# Fitting a nanobody to a Nudix hydrolase site

This site mixes clustered glutamates, exposed arginines and hydrophobic patches, so a binder must cover nonpolar surface without stranding charges away from water. The target is a Nudix hydrolase domain-containing protein from Bacillales, and the binder is a 125-residue nanobody. All structures and effects on binding here are computed, not measured.

Target sequence: MKIRTVSLCLIRRDDQILVEEIVDEVLKKRLYRPIGGTVEHGENSKQTVIREVMEEIGAEIEEPKLSFVIENIFEYLEETGHEIDFIYEAQLRDRKLYNQEHINGLEGESKYNAVWKPIIGFLNNQHEKLIPDGLLELLLNQHKENISNIKHTSTT

Starting nanobody: EVQLLESGGGEVQPGGSLRLSCAASGFTFSKYFMSWYRQAPGKQREWVSTITDDGRTLYAESVKGRFTISRDNAKNTLYLQMSSLRAEDTAVYYCAKYKREHLYDFAATNKVDYWGQGTLVTVKP

Structure prediction before any mutation:
């Protein structure tokens, strides 16, 4: 499997982040991932995050800022995944979306489920997991006042 | 319009073999991960196997060593070769197309973009 470059968008509402739900029928868990996707040929990571948020939830974002890079090597269903995740922070232009519990996506015939989830709710939670690996730790450390939020991190 | 049409189901004795096919149209077949799911009477639909766009294969534990997924990108066709069939393999088998090529989506039913109509496989007692 090739190394995949991914751009993900952290959108916050107070202590919550906007995430998509992945219902894993093998692990019997719910996985949550910020909105985003694979960097396509000819795009940079900022262009990717803007395009993916529009495609997945029909929303424009403002002031996307690259905050983290995660080198993520992980095991899933006996396959090794290998990603470089560019983690952008941004705000939704349409402020009314912050008042919705779910934000609707428009991709094919699939139901969309972008939902607001409290960051701390993932801590020690054996049923709900925030991905990519390492993101939760970065978010928890970002709340500490004496920690720089400009870091390159790697996790496995 | 995306269409997935399964065929090759039928009745078979325990220990027997069947080959399922899924004819795909309406999208660039070679670009996408494809999978088989199945649904036994009274049970939820469960993941069986996935094949990536570059030909790597993953299998549910219950079918490893007995089932082989494959694809023919020139014919836009997905296959499932089933052997050593058991009564618990009785189910309607569905072809599935994912909307994205992300590893975590392989067994996520809510990330399937389009489903086929299904083909019934019955393994006699």
């Amino acid at each position: 499997m090739k190394i995949r470059t991914v751009s993900l968008c952290l959108i916050r509402r107070d202590d919550q982040i906007l995430v998509e739900e992945i219902v894993d029928e093998v692990l019997k868990k719910r996985l949550y991932r910020p909105i985003g996707g694979t960097v396509e040929h000819g795009e940079n990571s900022k262009q990717t995050v803007i395009r993916e948020v529009m495609e997945e939830i029909g929303a424009e974002i403002e002031e996307p800022k690259l905050s983290f890079v995660i080198e993520n090597i992980f095991e899933y269903l006996e396959e090794t995944g290998h990603e470089i995740d560019f983690i952008y922070e941004a705000q939704l232009r349409d402020r009314k979306l912050y008042n919705q519990e779910h934000i609707n996506g428009l991709e094919g015939e699939s139901k969309y489920n972008a939902v607001w989830k409290p960051i701390i709710g993932f801590l020690n939670n054996q049923h709900e997991k925030l991905i990519p690996d390492g993101l939760l730790e970065l978010l928890l450390n970002q709340h500490k006042e004496n920690i720089s939020n400009i870091k390159h991190t790697s996790t496995t | 319009e995306v269409q997935l049409l399964e065929s090759g189901g039928g009745e078979v004795q325990p220990g027997g073999s069947l080959r399922l096919s899924c004819a795909a149209s309406g999208f660039t077949f070679s670009k996408y991960f494809m999978s088989w799911y199945r649904q036994a009477p009274g049970k939820q639909r469960e993941w069986v196997s996935t094949i990536t766009d570059d030909g790597r294969t993953l299998y549910a534990e219950s079918v490893k060593g007995r089932f082989t997924i494959s694809r023919d990108n020139a014919k836009n066709t997905l296959y499932l070769q089933m052997s050593s069939l058991r009564a618990e393999d009785t189910a309607v088998y569905y072809c599935a197309k994912y909307k994205r090529e992300h590893l975590y989506d392989f067994a996520a039913t809510n990330k399937v973009d389009y489903w086929g109509q299904g083909t019934l496989v019955t393994v006699k007692p």

Numbering runs sequentially along each chain, not by an antibody scheme. Each round mutates the incumbent, the best design so far. Residues are the binder's unless labelled as the target's.

## CDR3 and the glutamate cluster

Round 1 changes T to E at position 57, K to R at 99, R to N at 100 and Y to N at 114. R100 forms salt bridges with target E20 and E56, K99 and Y114 rest on target E107 and E109 respectively, and T57 grazes target E79. The variant is predicted to preserve affinity, and the incumbent stays. R99 takes over the bridges that position 100 loses, suggesting that either position can supply the charge.

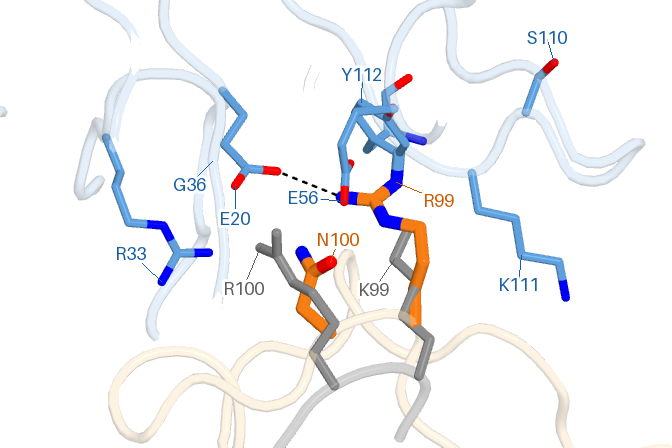
R to N at 100 and K to R at 99, old side chains gray and new orange, with target residues including E20 and E56 in blue. The close-ups each come from a single predicted structure, whose polar contacts are dashed; a bond that most other predictions lack is treated as absent in the text.

Round 2 changes K to H at position 99 and D to N at 113. K99 lies against target E107, while D113 skims target residues 107 to 110. The model says the interface holds, and neither mutation is kept. H99 meets target Y112 and N113 makes a backbone hydrogen bond with target E109, apparently an even trade.

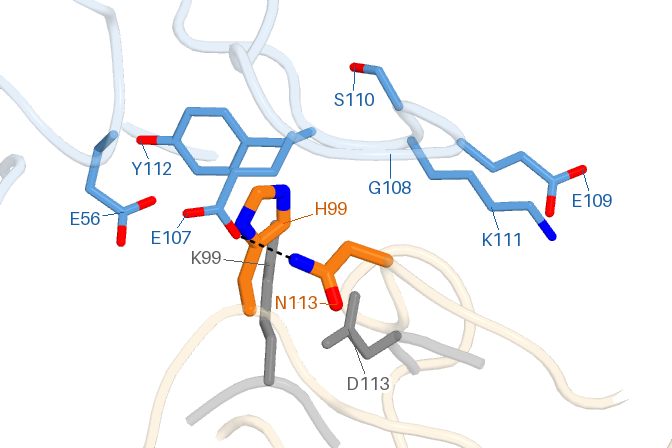
D to N at 113 and K to H at 99, near target E107, E109 and Y112.

## Around target R33

Round 3 changes H to F at position 102 and A to V at 108. H102 hydrogen-bonds to target R33 and E83, and A108 brushes target I22 and V23. Versus the incumbent, the pair is predicted to bind worse. No reliable pose emerges, so lost hydrogen bonds and crowding at 108 both remain possible causes.

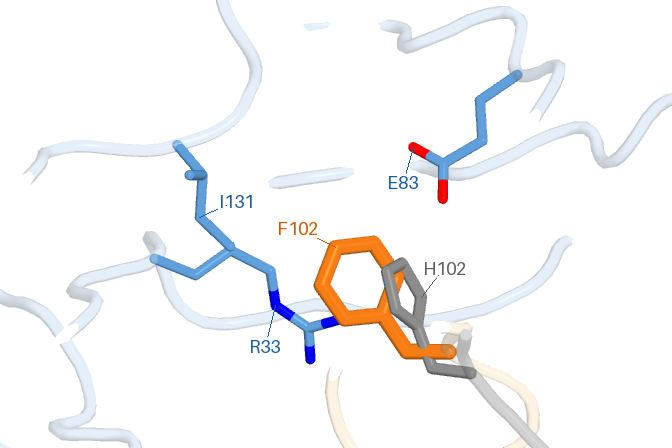
H to F at 102, beside target R33, E83 and I131.

Round 4 changes R to T at position 56, H to F at 102, L to I at 103 and N to Q at 110. R56 pairs with target E79, H102 bonds as before, L103 contacts target F74, Y76 and E79, and N110 bonds to the target backbone at E21 and V23. As a result of these mutations, predicted affinity increases, and all four carry forward.

F102 now lies against target V6, R33, G36 and G37, I103 reaches target M1, T56 contacts target M1 and E79, and Q110 keeps the bond to target V23. Better nonpolar packing may be responsible, though no mutation is isolated. F102 also appears in round 3, so the accompanying changes evidently matter.

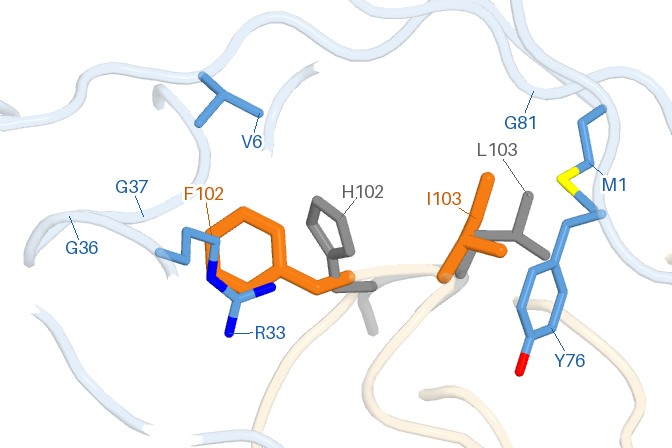
H to F at 102 and L to I at 103, with target M1, V6, R33 and Y76.

## CDR2 and the flanks of CDR3

Round 5 changes D to E at position 54 and R to K at 100. D54 contacts target M1 and K2, while R100 bridges target E52 and E56 and bonds to the backbone of target G36. This variant is expected to bind about as tightly as the incumbent, which stays. K100 keeps both bridges but loses the backbone bond, and E54 adds a bridge to target R4. Conserving the charges probably suffices.

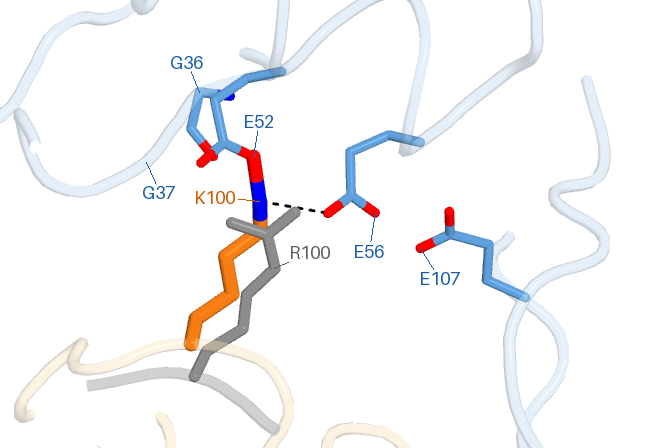
R to K at 100, with target G36, E52 and E56.

Round 6 changes T to E at position 52, which grazes target R4, and D to K at 113, which sits near the like charge of target E109. For this pair, computed binding worsens sharply. Yet E52 bridges target R4, and K99 gains bridges to target E52 and E55. K99 also approaches target R51, and R100 loses target E52, but the contacts do not explain so large a drop.

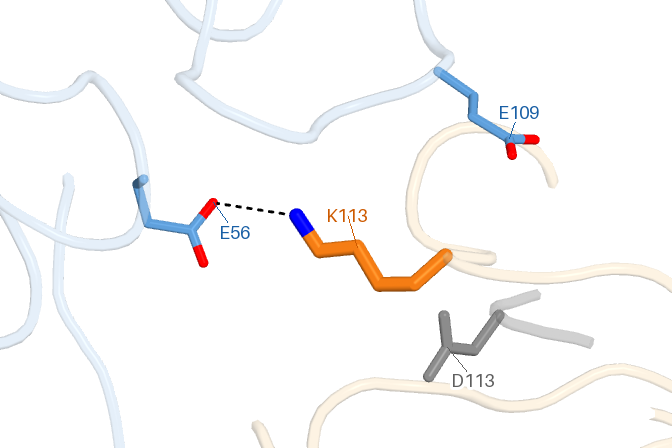
D to K at 113, near target E56 and E109.

Round 7 changes F to Y at position 33, F to G at 106, T to K at 109 and V to K at 112. F33 rests on target R4, F106 touches target Y76 and L77, T109 bonds to target E25, and V112 has no stable partner. The variant is predicted to lower affinity greatly and cannot be placed reliably. Glycine might loosen the loop, but the cause is unresolved.

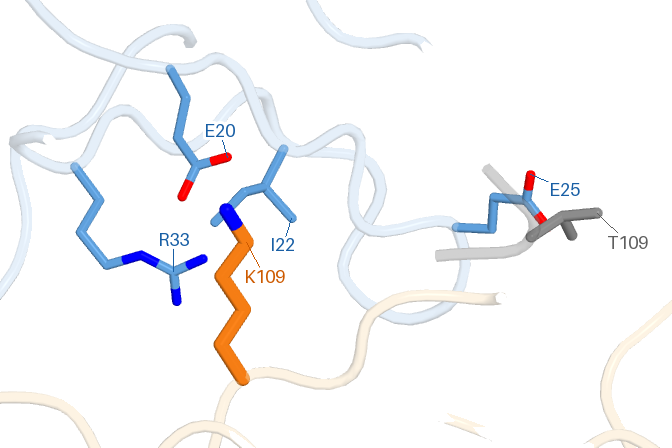
T to K at 109, laid onto the incumbent's pose near target I22 and E25.

Round 8 changes D to E at position 53, E to G at 101, A to L at 108 and K to N at 111. D53 bridges target K2 and R4, K111 bridges target E20, and the other two make only glancing contact. The model says this greatly weakens the interface, and offers no dependable pose. Disrupted salt bridges are one plausible cause.

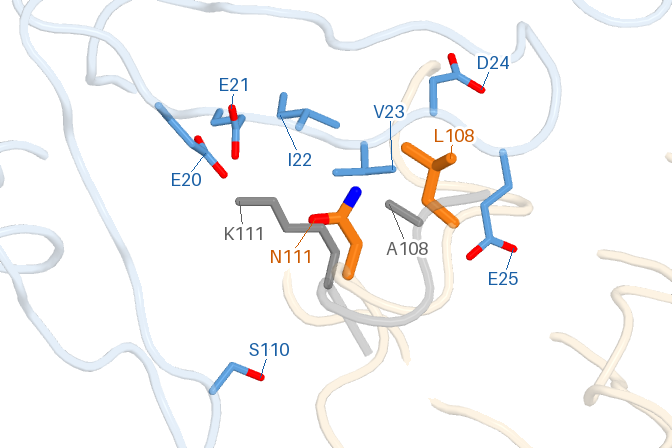
K to N at 111 and A to L at 108, along target E20 to E25.

Round 9 changes D to Y at position 54 and K to Y at 99. D54 touches target M1 and bonds to the backbone of target K2, while K99 now lacks a consistent partner. Versus the incumbent, predicted binding is far worse. The pose is uncertain, but two bulky rings may fit poorly where charged side chains sit.

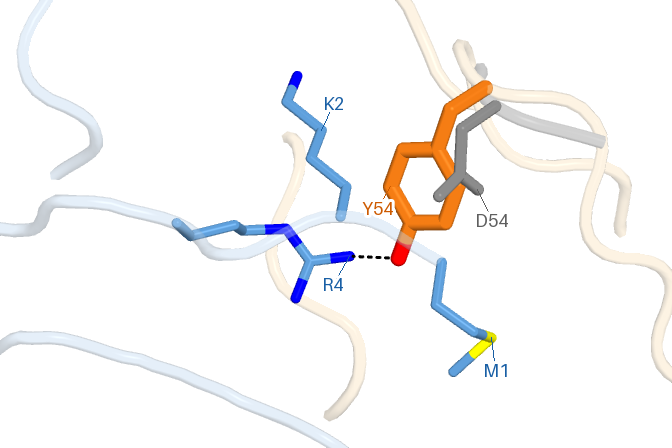
D to Y at 54, beside target M1, K2 and R4.

## The central contacts of CDR3

Round 10 changes K to N at position 99, R to N at 100, Y to F at 104 and Q to F at 110. K99 is unpaired, R100 bridges target E52 and E56, Y104 nestles among target L31, F74, Y76 and I131, and Q110 bonds to target V23. With these mutations, modelled affinity falls steeply, leaving no trustworthy pose. Unlike in round 1, neither 99 nor 100 stays positive, which may contribute.

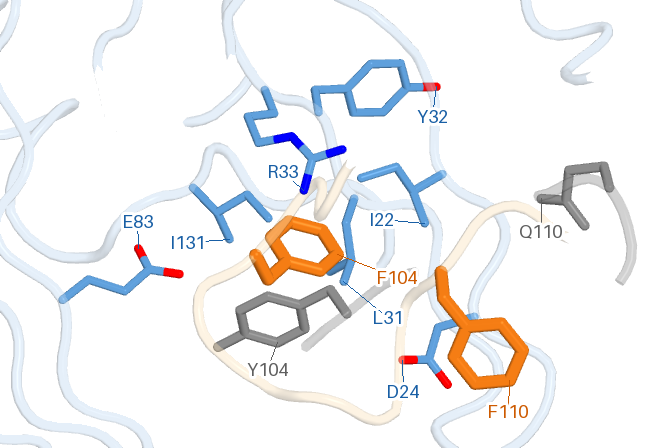
Y to F at 104 and Q to F at 110, laid onto the incumbent's pose near target I22, L31 and I131.

Round 11 changes F to V at position 33, D to N at 53, F to Y at 102 and D to S at 113. F33 and D53 engage target R4, F102 covers target G36 and G37, and D113 lies near target E109. The variant is expected to bind far less tightly. Without a settled pose, the lost charge at 53 and added hydroxyl at 102 are only suspects.

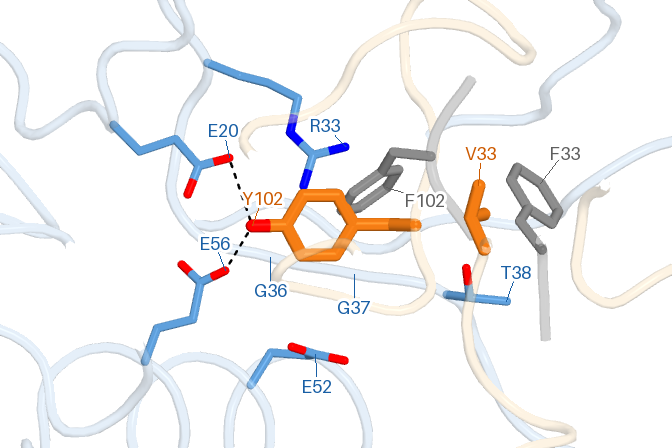
F to Y at 102 and F to V at 33, with target R33, G36 and G37.

Round 12 changes R to N at position 100, F to L at 106, Q to V at 110 and K to Y at 111. R100 and K111 bridge target glutamates, F106 contacts target Y76 and L77, and Q110 bonds to target V23. Here computed binding worsens greatly, and the pose is unresolved. Removing two positive charges from an acidic site is a likely cost.

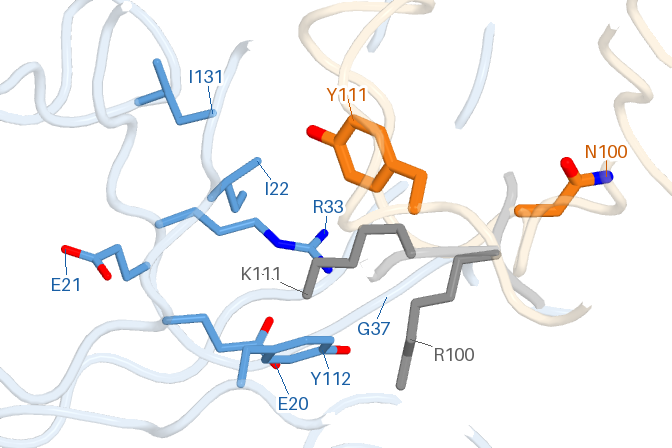
R to N at 100 and K to Y at 111, near target E20, I22 and R33.

Round 13 changes only K to N at position 111, where the lysine bridges target E20 and touches target Y112. The mutation is predicted to lower affinity. N111 finds no lasting partner, the pose shifts, and R100 trades target E56 and G36 for target E40. The lysine therefore seems to anchor the loop.

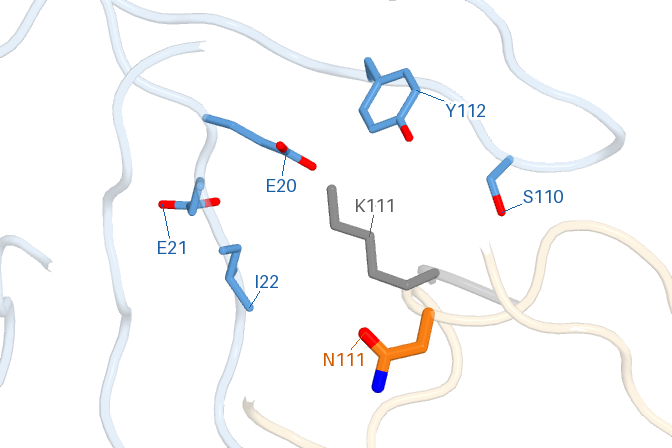
K to N at 111, with target E20, I22 and Y112.

## The rim of the CDR3 contact

Round 14 changes E to N at position 101, which skims target R4 and T38, and T to Q at 109, which bonds to target E25. The model says the pair greatly strengthens the interface, and both carry forward. Neither new residue makes much contact, but D54 gains a bridge to target R4 and K111 bonds to the backbone of target E21, while R100 loses target E52. Shedding an unpaired negative charge near an acidic surface may help, though the two effects cannot be separated.

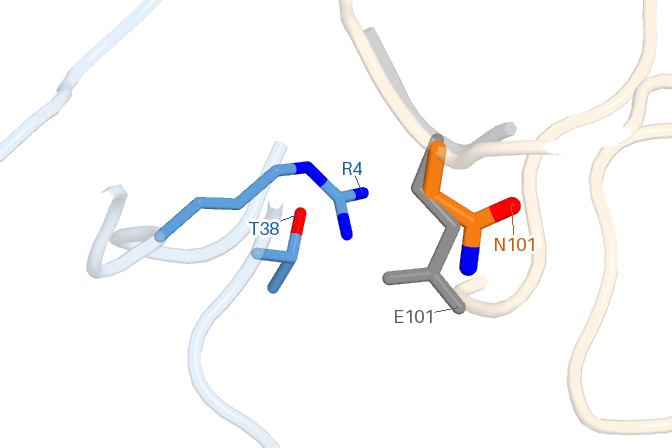
E to N at 101, beside target R4 and T38.

Round 15 changes F to A at position 106, whose ring now rests on target M1 and Y76. Versus the incumbent, it is predicted to bind better and is kept. A106 makes no stable contact, but L58 settles against target Y76, suggesting that the ring obstructs neighbouring packing.

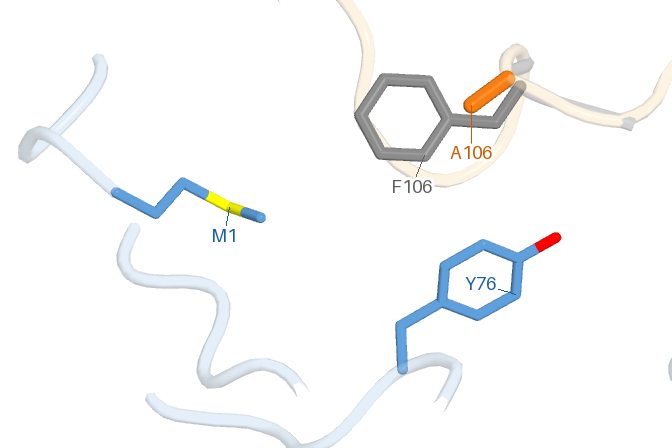
F to A at 106, with target M1 and Y76.

## The whole interface

The best design carries the mutations of rounds 4, 14 and 15. It is predicted to bind far better than the start, with a confidently modelled interface.

Final nanobody: EVQLLESGGGEVQPGGSLRLSCAASGFTFSKYFMSWYRQAPGKQREWVSTITDDGTTLYAESVKGRFTISRDNAKNTLYLQMSSLRAEDTAVYYCAKYKRNFIYDAAAQQKVDYWGQGTLVTVKP

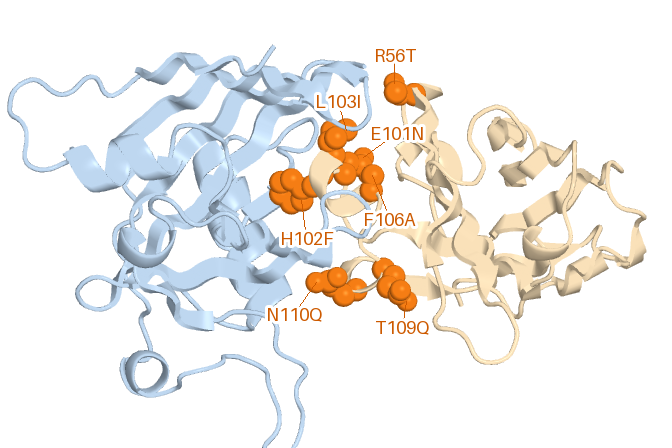
The final complex, target pale blue and binder pale orange, with side chains that differ from the start as orange spheres.

The predictions favor lysine at 111 and a positive side chain at 99 or 100, facing the glutamates around target E20 and E56. Acids at 53 and 54 meet target K2 and R4, and D105 pairs with target R33. F102, I103 and Y104 supply the hydrophobic core, while A107 and Q110 hydrogen-bond to the target backbone.

They also favor alanine over phenylalanine at 106, and N101 together with Q109. They disfavor losing the lysine at 111 and, on evidence from combined mutations only, neutralizing both 99 and 100, placing tyrosines at 54 and 99, or pairing glutamate at 52 with lysine at 113.